Changing a two-helix binder one step at a time against an anti-sigma factor antagonist

The target is an anti-sigma factor antagonist from a Rhodospirillales bacterium, possibly one domain of the full protein. Proteins of this family help control transcription by binding anti-sigma factors.

Target sequence: MDLPSETTGDIVIISPAGRIDHNSAEVFTDAIVSHVDNCAESNQKAIIDMSGVTYMSSVGLRALMIAAKRSKELDVQIVVAGMQPEMKEIFEISRFHLIFDTYASVFDATTELSQ

The binder is a 68-residue minibinder, and its starting sequence is the first parent sequence.

Starting binder: RDDEFVEKIKEMAKSFLELYKELTKEGKLSEEKKDILKDVMQMIADMMKYFGGDDDDELIKEFEELLQ

This is the structural model for those sequences.
Amino acid sequence: MDLPSETTGDIVIISPAGRIDHNSAEVFTDAIVSHVDNCAESNQKAIIDMSGVTYMSSVGLRALMIAAKRSKELDVQIVVAGMQPEMKEIFEISRFHLIFDTYASVFDATTELSQ
Amino acid sequence: RDDEFVEKIKEMAKSFLELYKELTKEGKLSEEKKDILKDVMQMIADMMKYFGGDDDDELIKEFEELLQ
């Protein structure tokens, strides 16, 4: 699984894609935590662009929680954007919006995180 | 010690539990969604224990009862 990212100013946009399941969750966890660590060192903020994610299992959701804890420890702002309708439903039912600020699009998230 | 993060996890857990019971009682969940929600329930229970929950915590006990 590729975890592409791009940087705009002090914002890193991390764009997972496809299915995040048992086979990809370890790679996803390592990559997202590495991005949080890098953001801390570079005084950057992070957006997780979920628009390419079609499925996320409980291990994928656990990876997001690990990233949230790490971001809190390092004082890195991390938000979620662009969830597909089925993923958005899972986030609502799981109440993940209590942990992550969420945005309808990367554009909205970028606007909020910018000066 | 008493992080806002831990309080948010507990708030998430309480809100999830109420919704899950309501949806299950009404019979409005597909089997696929029920499986996903049970996986999420296990994750929440584990996170409550990991971040500061006691096994005797009433909320954790209720999650574990439902996971049986």
């Amino acid at each position: 699984m590729d975890l592409p990212s791009e940087t705009t100013g002090d914002i890193v946009i991390i764009s997972p894609a496809g299915r995040i399941d048992h086979n990809s969750a370890e790679v996803f966890t390592d990559a997202i935590v590495s991005h949080v660590d890098n953001c801390a060192e570079s005084n950057q903020k992070a957006i997780i662009d979920m628009s390419g994610v079609t499925y996320m299992s409980s291990v994928g959701l656990r990876a997001l929680m690990i990233a949230a804890k790490r971001s809190k420890e390092l004082d890195v702002q991390i938000v979620v954007a662009g969830m597909q309708p089925e993923m958005k439903e899972i986030f609502e039912i799981s109440r993940f919006h209590l942990i992550f600020d969420t945005y309808a699009s990367v554009f909205d998230a970028t606007t909020e995180l910018s000066q | 010690r008493d992080d806002e993060f831990v309080e948010k996890i507990k708030e998430m857990a309480k809100s999830f539990l109420e919704l899950y019971k309501e949806l299950t009682k009404e019979g409005k969940l597909s089997e696929e969604k029920k499986d996903i929600l049970k996986d999420v329930m296990q994750m929440i229970a584990d996170m409550m224990k990991y971040f500061g929950g006691d096994d005797d915590d009433e909320l954790i006990k209720e999650f574990e009862e439902l996971l049986q």

Two binder helices lie against the target. On helix 1, Phe5 rests on target Ala68 and Lys69, Ile9 on Met65, and Met12 on Met65, Arg95, Phe96 and Ile99. Ser15 hydrogen-bonds to target Arg95, while Phe16 and Leu19 reach Ile93. On helix 2, Lys33 forms a salt bridge with target Glu89, Ile36 covers Ile90, Leu37 covers Ile93, and Met43 and Asp46 meet Arg62. The target surface is therefore mixed: greasy patches bordered by charged side chains. All structures and binding effects described here are computed predictions, not measurements.

The first step makes two edits on helix 1, p.Phe5Ala and p.Ser15Asp. In the parent sequence, Phe5 lies on target Ala68 and Lys69, and Ser15 hydrogen-bonds to target Arg95. The double variant is predicted to bind more weakly, so the parent sequence stays as it was. The model gives no reliable placement for either new side chain. Alanine is much smaller than phenylalanine and probably leaves that patch less covered, though the two edits cannot be separated.

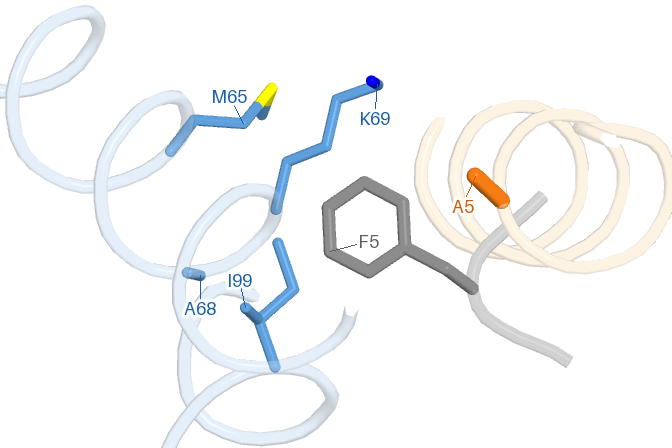
Close-up of p.Phe5Ala, with the old side chain in gray, the new one in orange and target residues Met65, Ala68, Lys69 and Ile99 in blue. Throughout, dashed lines are the polar contacts of just the one model drawn; the text counts only contacts that most of the models share.

The next step pairs p.Met12Leu with p.Ser15Ala. Met12 touches target Met65, Arg95, Phe96 and Ile99; Ser15 both touches and hydrogen-bonds to Arg95. Predicted affinity is essentially unchanged, and the edits are not carried forward. Leu12 keeps its contacts except the one to Met65, Ala15 still touches Arg95 without the hydrogen bond, and binder Glu11 loses target Leu98. The similar size and greasiness of leucine and methionine may explain why so little changes.

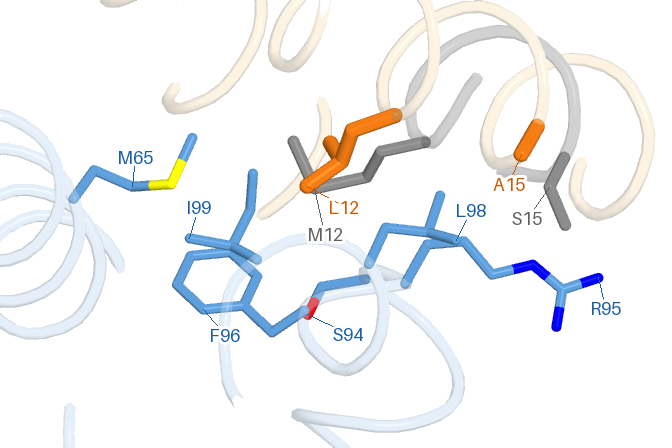
Close-up of p.Met12Leu and p.Ser15Ala beside target residues Met65, Ser94, Arg95, Phe96, Leu98 and Ile99.

Now p.Phe5Gln and p.Phe16Leu are tried together. Phe5 sits on target Ala68 and Lys69, and Phe16 covers Ile93 and Ser94. The result is a predicted loss, and the parent sequence is kept. Neither new side chain is placed with confidence. Both edits remove an aromatic ring from a contact with the target, which may be the cost, but the step cannot say which removal matters more.

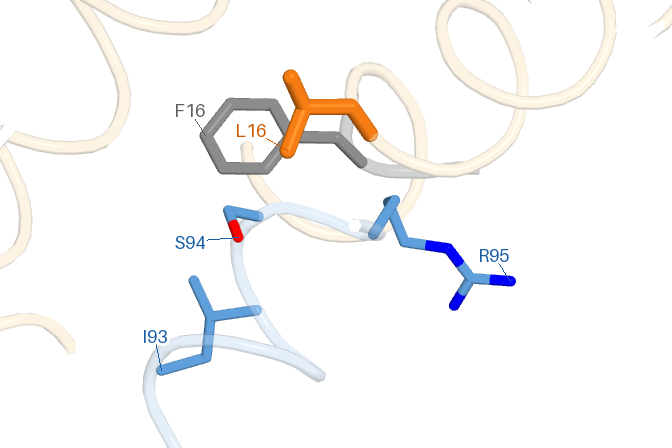
Close-up of p.Phe16Leu beside target residues Ile93, Ser94 and Arg95.

This step combines p.Phe5Ala with p.Met43Ile, one edit on each helix. Phe5 has the contacts already described, and Met43 touches target Arg62 and Phe96. Predicted binding is weaker, and neither edit is kept. The modelled positions are again too uncertain to read. Isoleucine is shorter than methionine and may reach less far towards Arg62 and Phe96, but the loss could equally come from position 5.

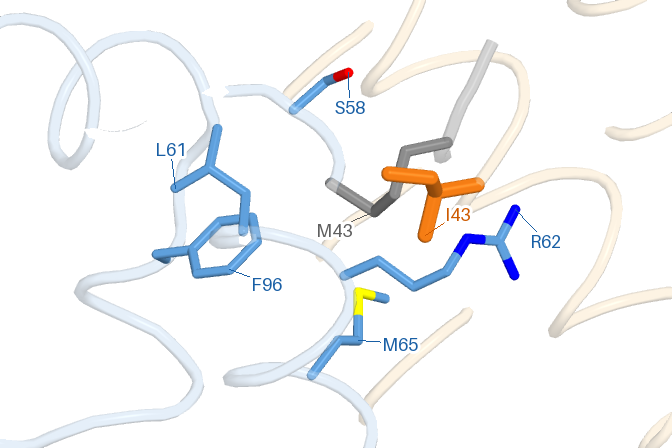
Close-up of p.Met43Ile beside target residues Ser58, Leu61, Arg62, Met65 and Phe96.

Helix 2 takes both edits here: p.Val40Arg and p.Met47Val. Val40 touches target Ser94, and Met47 touches Met65. There is no real change in predicted affinity, and the parent sequence remains. Arg40 gains hydrogen bonds to target Ser58 and Ser94 and reaches Leu61, Asp39 gains a hydrogen bond to Ser58, and Val47 still meets Met65. Meanwhile, Glu11 loses Leu98 and Leu37 loses Ile93. The new polar contacts may simply be offset by those losses.

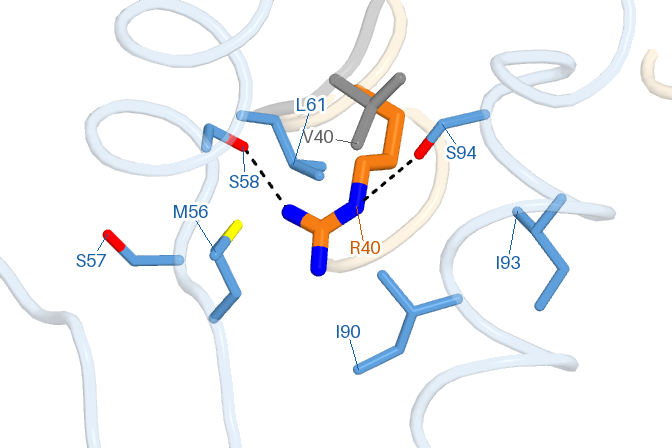
Close-up of p.Val40Arg beside target residues Met56, Ser57, Ser58, Leu61, Ile90, Ile93 and Ser94.

The edits in this step are p.Glu11Gln and p.Leu37Tyr. Glu11 lies against target Leu98, and Leu37 against Ile93. The pair is predicted to bind more tightly, and both edits enter the parent sequence. Tyr37 still covers Ile93, where Val40 now joins it, while Leu19 drops away. Gln11 makes only slight contact with Leu98. Tyrosine's larger, aromatic side chain may cover Ile93 better, although the effect of Gln11 is not isolated.

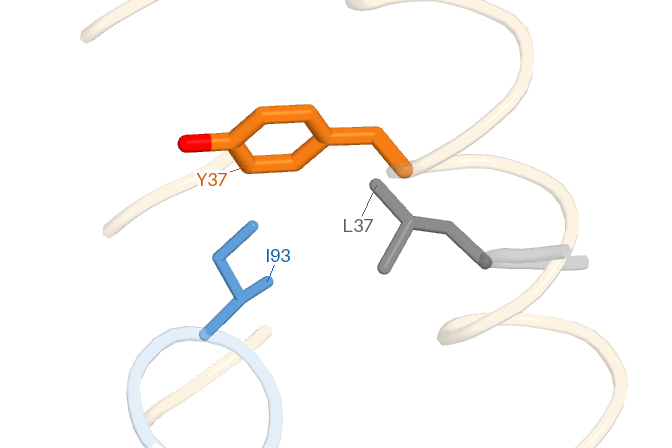
Close-up of p.Leu37Tyr beside target residue Ile93.

Two large aromatic side chains come next, p.Met12Phe and p.Ser15Trp. In the current parent sequence, Met12 touches target Arg95, Phe96, Leu98 and Ile99, and Ser15 hydrogen-bonds to Arg95. The step brings a large predicted loss, and the parent sequence is unchanged. Neither ring is placed reliably. So much added bulk may not fit here, though which ring does more harm is unknown.

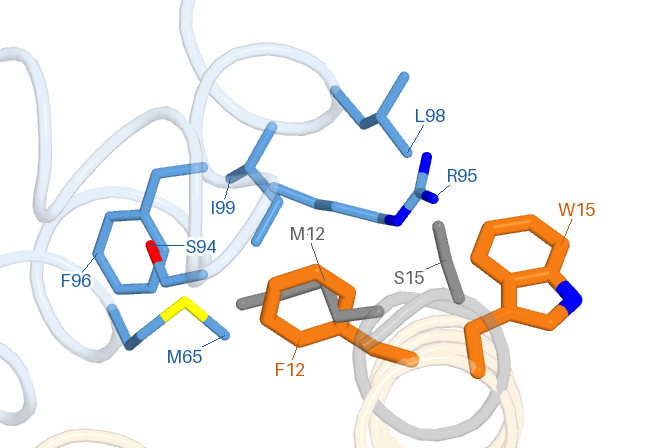
Close-up of p.Met12Phe and p.Ser15Trp beside target residues Met65, Ser94, Arg95, Phe96, Leu98 and Ile99.

Another step on helix 1 brings p.Phe5Ile and p.Phe16Met. Phe5 now touches target Met65, Ala68 and Lys69, and Phe16 touches Ile93. Predicted affinity is lower, so the edits are set aside. Ile5 keeps only Lys69, while Met16 still reaches Ile93 and Met12 picks up Met65. The narrower contact at position 5 is a plausible cause: isoleucine is greasy, but smaller than phenylalanine.

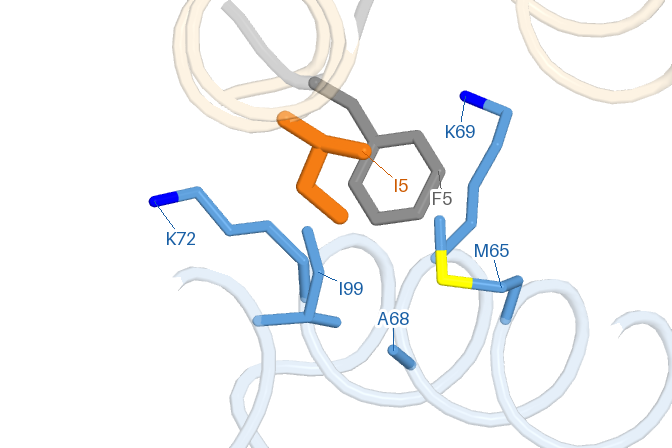
Close-up of p.Phe5Ile beside target residues Met65, Ala68, Lys69, Lys72 and Ile99.

On helix 2, p.Lys33His and p.Tyr37Ile are made together. Lys33 forms a salt bridge with target Glu89, and Tyr37 covers Ile93. Together they are predicted to bind more weakly, and the parent sequence stands. His33 makes only faint contact with Glu89 and Ile93. Ile37 remains on Ile93, and Leu19 regains Ile93 and Arg95. Losing the salt bridge with Glu89 is a likely contributor, since histidine carries a positive charge less dependably than lysine.

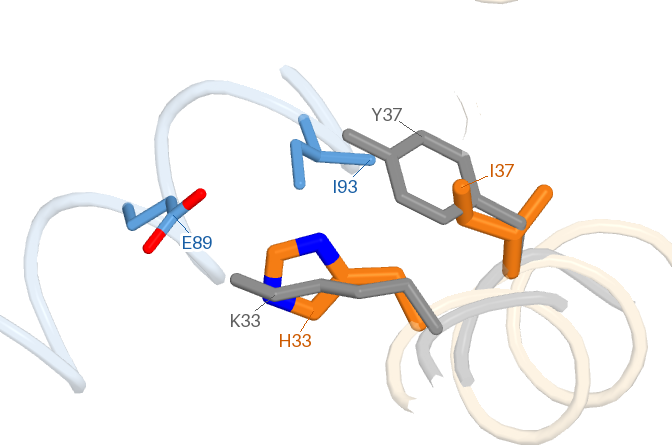
Close-up of p.Lys33His and p.Tyr37Ile beside target residues Glu89 and Ile93, with the old binder laid onto the new pose.

This step replaces two greasy residues with polar ones, p.Met12Gln and p.Leu19Asp. Met12 touches target Arg95, Phe96, Leu98 and Ile99, whereas Leu19 has only slight contact with Arg95. Predicted binding is stronger, and both edits are carried forward. Gln12 hydrogen-bonds to the backbone of target Ser94 and still touches Arg95 and Ile99. Asp19 forms a salt bridge with Arg95. On helix 2, Asp39 gains Ser58, and Met43 and Asp46 gain Arg62, while Tyr50 loses Ile66. Placing a negative charge beside Arg95 probably helps, but the share due to Gln12 is unknown.

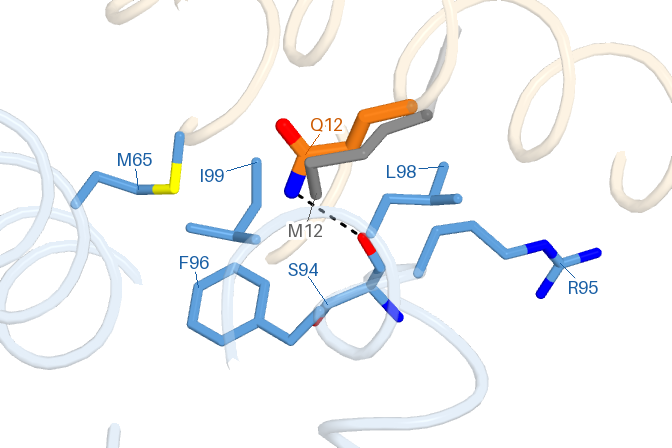
Close-up of p.Met12Gln beside target residues Met65, Ser94, Arg95, Phe96, Leu98 and Ile99.

The edits p.Lys8Ile and p.Asp39Leu exchange charge for grease. Lys8 sits near target Lys72, a like charge, and Asp39 touches Ser58. Here the model reports a predicted loss, and the parent sequence is retained. Yet Ile8 touches Leu98, Leu39 touches Ser57, Ser58 and Leu61, and Ile36 gains Ile90 and Ile93. These added contacts do not explain the weaker result.

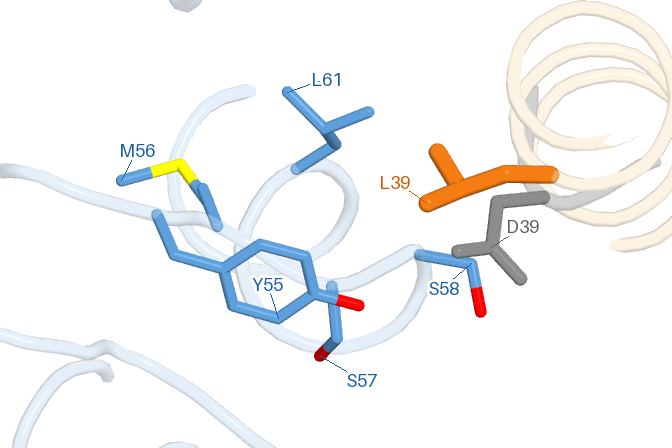
Close-up of p.Asp39Leu beside target residues Tyr55, Met56, Ser57, Ser58 and Leu61.

Next are p.Ser15Asp and p.Val40Phe. Ser15 hydrogen-bonds to target Arg95, and Val40 touches Ile93 and Ser94. The double variant is predicted to bind more weakly and is not kept. Asp15 touches Arg95, but no salt bridge appears. Phe40 spreads over Ser58, Leu61, Ile90, Ile93 and Ser94, and Asp39 now hydrogen-bonds to Ser58. More contact has not meant better predicted binding, and the contacts do not show why.

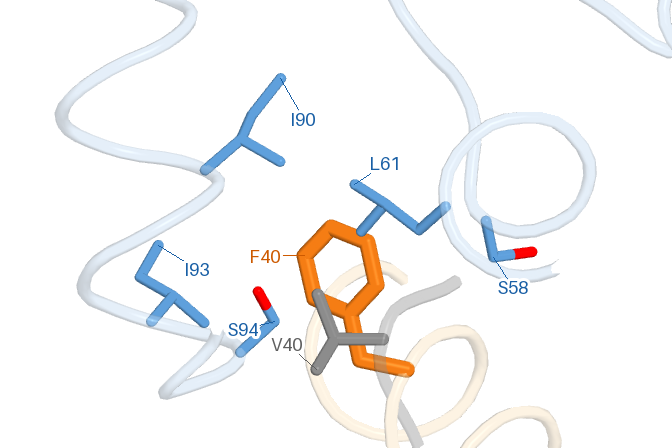
Close-up of p.Val40Phe beside target residues Ser58, Leu61, Ile90, Ile93 and Ser94.

One edit falls on each helix in this step: p.Ser15Pro and p.Tyr37Ser. Ser15 holds its hydrogen bond to target Arg95, and Tyr37 covers Ile93. The predicted loss is large, and the parent sequence does not change. No dependable contacts can be read for either new residue. Proline commonly disrupts a helix, which may matter here, but serine also removes the aromatic ring at position 37.

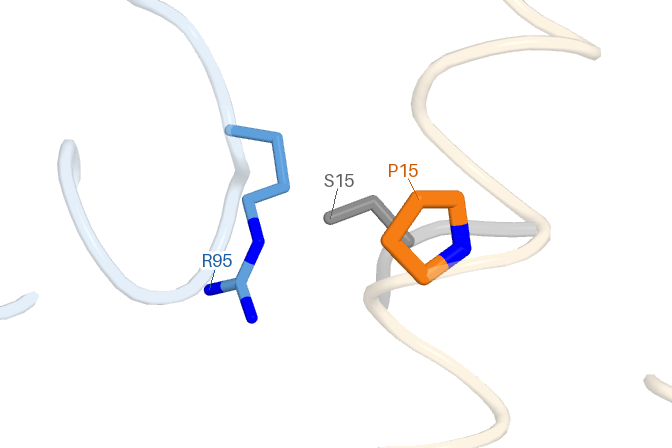
Close-up of p.Ser15Pro beside target residue Arg95, with the variant laid onto the earlier design's pose.

The step with p.Phe16Val and p.Met47Leu alters two greasy positions. Phe16 touches target Ile93, and Met47 touches Arg62 and Met65. Predicted affinity is lower, and the edits are dropped. Val16 meets Ser94 instead of Ile93, while Leu47 keeps both of its contacts. Lys8 gains Ile99 and Ile36 gains Ile93, but Lys33 loses its salt bridge with Glu89. Valine's smaller side chain may leave Ile93 less well covered.

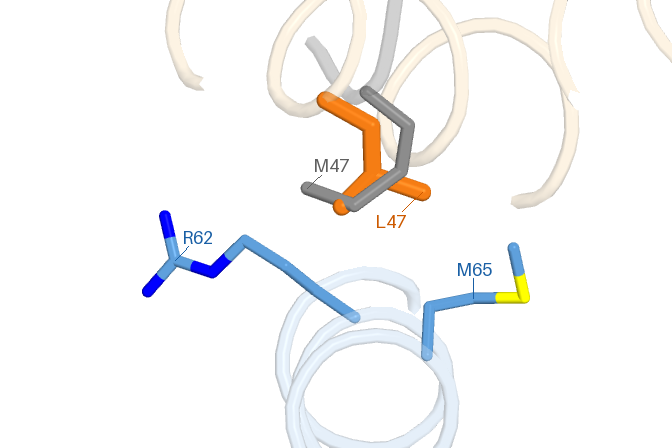
Close-up of p.Met47Leu beside target residues Arg62 and Met65.

Now p.Arg1Ser is joined by p.Ser15Glu. Arg1, in a loop, has no steady contact with the target; Ser15 hydrogen-bonds to Arg95. This brings a predicted gain, and both edits join the parent sequence. Glu15 forms a salt bridge with Arg95, and Ser1 only grazes Lys72. Gln11 gains Leu98, Gln12 gains Phe96, and Asp39 gains Ser57. The new charge pairing with Arg95 is the likeliest reason, though Ser1 was not tested alone.

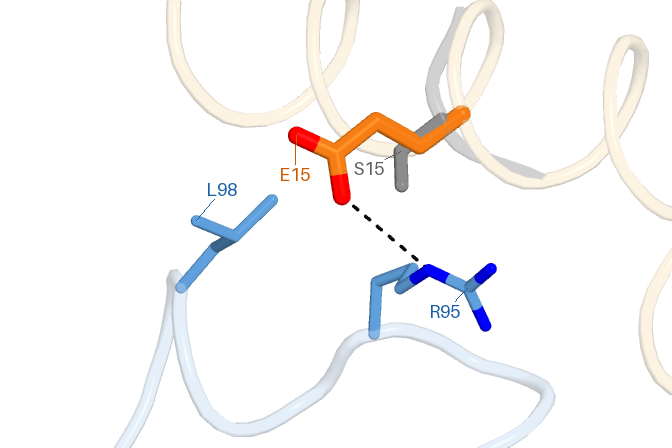
Close-up of p.Ser15Glu beside target residues Arg95 and Leu98.

Finally, p.Lys33Tyr and p.Met47Phe add two aromatic rings to helix 2. Lys33 forms a salt bridge with target Glu89, and Met47 touches Arg62 and Met65. Predicted binding is far weaker, and the parent sequence is left alone. Tyr33 hydrogen-bonds to Glu89 and touches Ile93, and Phe47 adds Phe96. Asp19 and Phe51 also gain contacts, but Gln12 loses Phe96 and Asp39 loses Ser57 and Ser58. Replacing the salt bridge may cost something, but it does not clearly account for so large a drop.

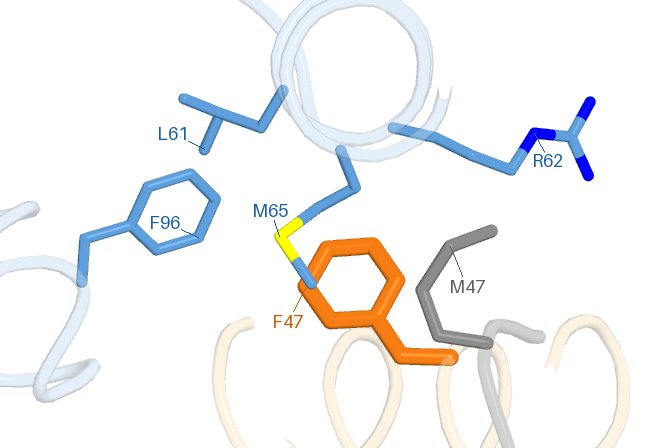
Close-up of p.Met47Phe beside target residues Leu61, Arg62, Met65 and Phe96.

The best design overall is the parent sequence from the step with p.Arg1Ser and p.Ser15Glu. It also carries p.Glu11Gln, p.Met12Gln, p.Leu19Asp and p.Leu37Tyr, and its predicted affinity is much higher than that of the starting binder.

Final binder: SDDEFVEKIKQQAKEFLEDYKELTKEGKLSEEKKDIYKDVMQMIADMMKYFGGDDDDELIKEFEELLQ

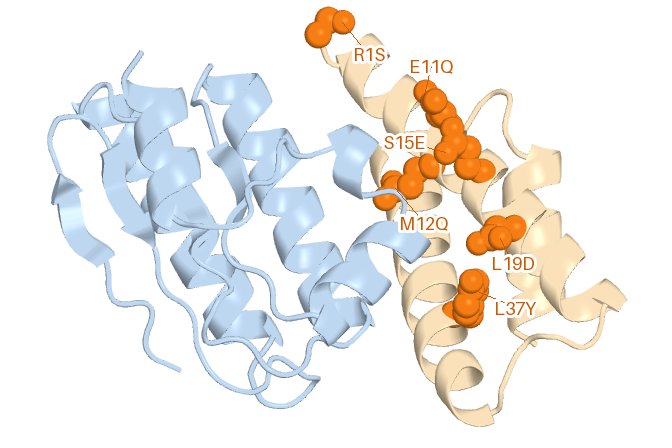
The whole final complex, with the target in pale blue, the binder in pale orange and the side chains that differ from the start as orange spheres.

What does this target want from a binder? The predictions favor a greasy core edged with matched charges. On helix 1, position 5 favors phenylalanine over target Met65, Ala68 and Lys69: alanine, glutamine and isoleucine all appear in weaker variants, though always with a second edit. Phenylalanine also looks best at position 16, with the same caution.

Around target Arg95, the predictions favor acids at positions 15 and 19. Length may matter at 15, where glutamate came with a gain and aspartate with two losses, each time beside another edit. Glutamine suits position 12, where leucine was neutral and phenylalanine came with a large loss.

On helix 2, keep Lys33 opposite target Glu89 and an aromatic tyrosine at 37 over Ile93. Asp46 pairs with target Arg62, and Met43 and Met47 cover the nearby surface. Valine at 47 was neutral, while leucine and phenylalanine came only with losses. At position 40, valine is a sound default: arginine was neutral, and phenylalanine came with a loss despite touching more of the target.

The patterns to avoid are proline or tryptophan at 15, small residues at 5, and giving up the charge at 33. Extra contacts alone are a poor guide, as the edits at 39 and 40 suggest.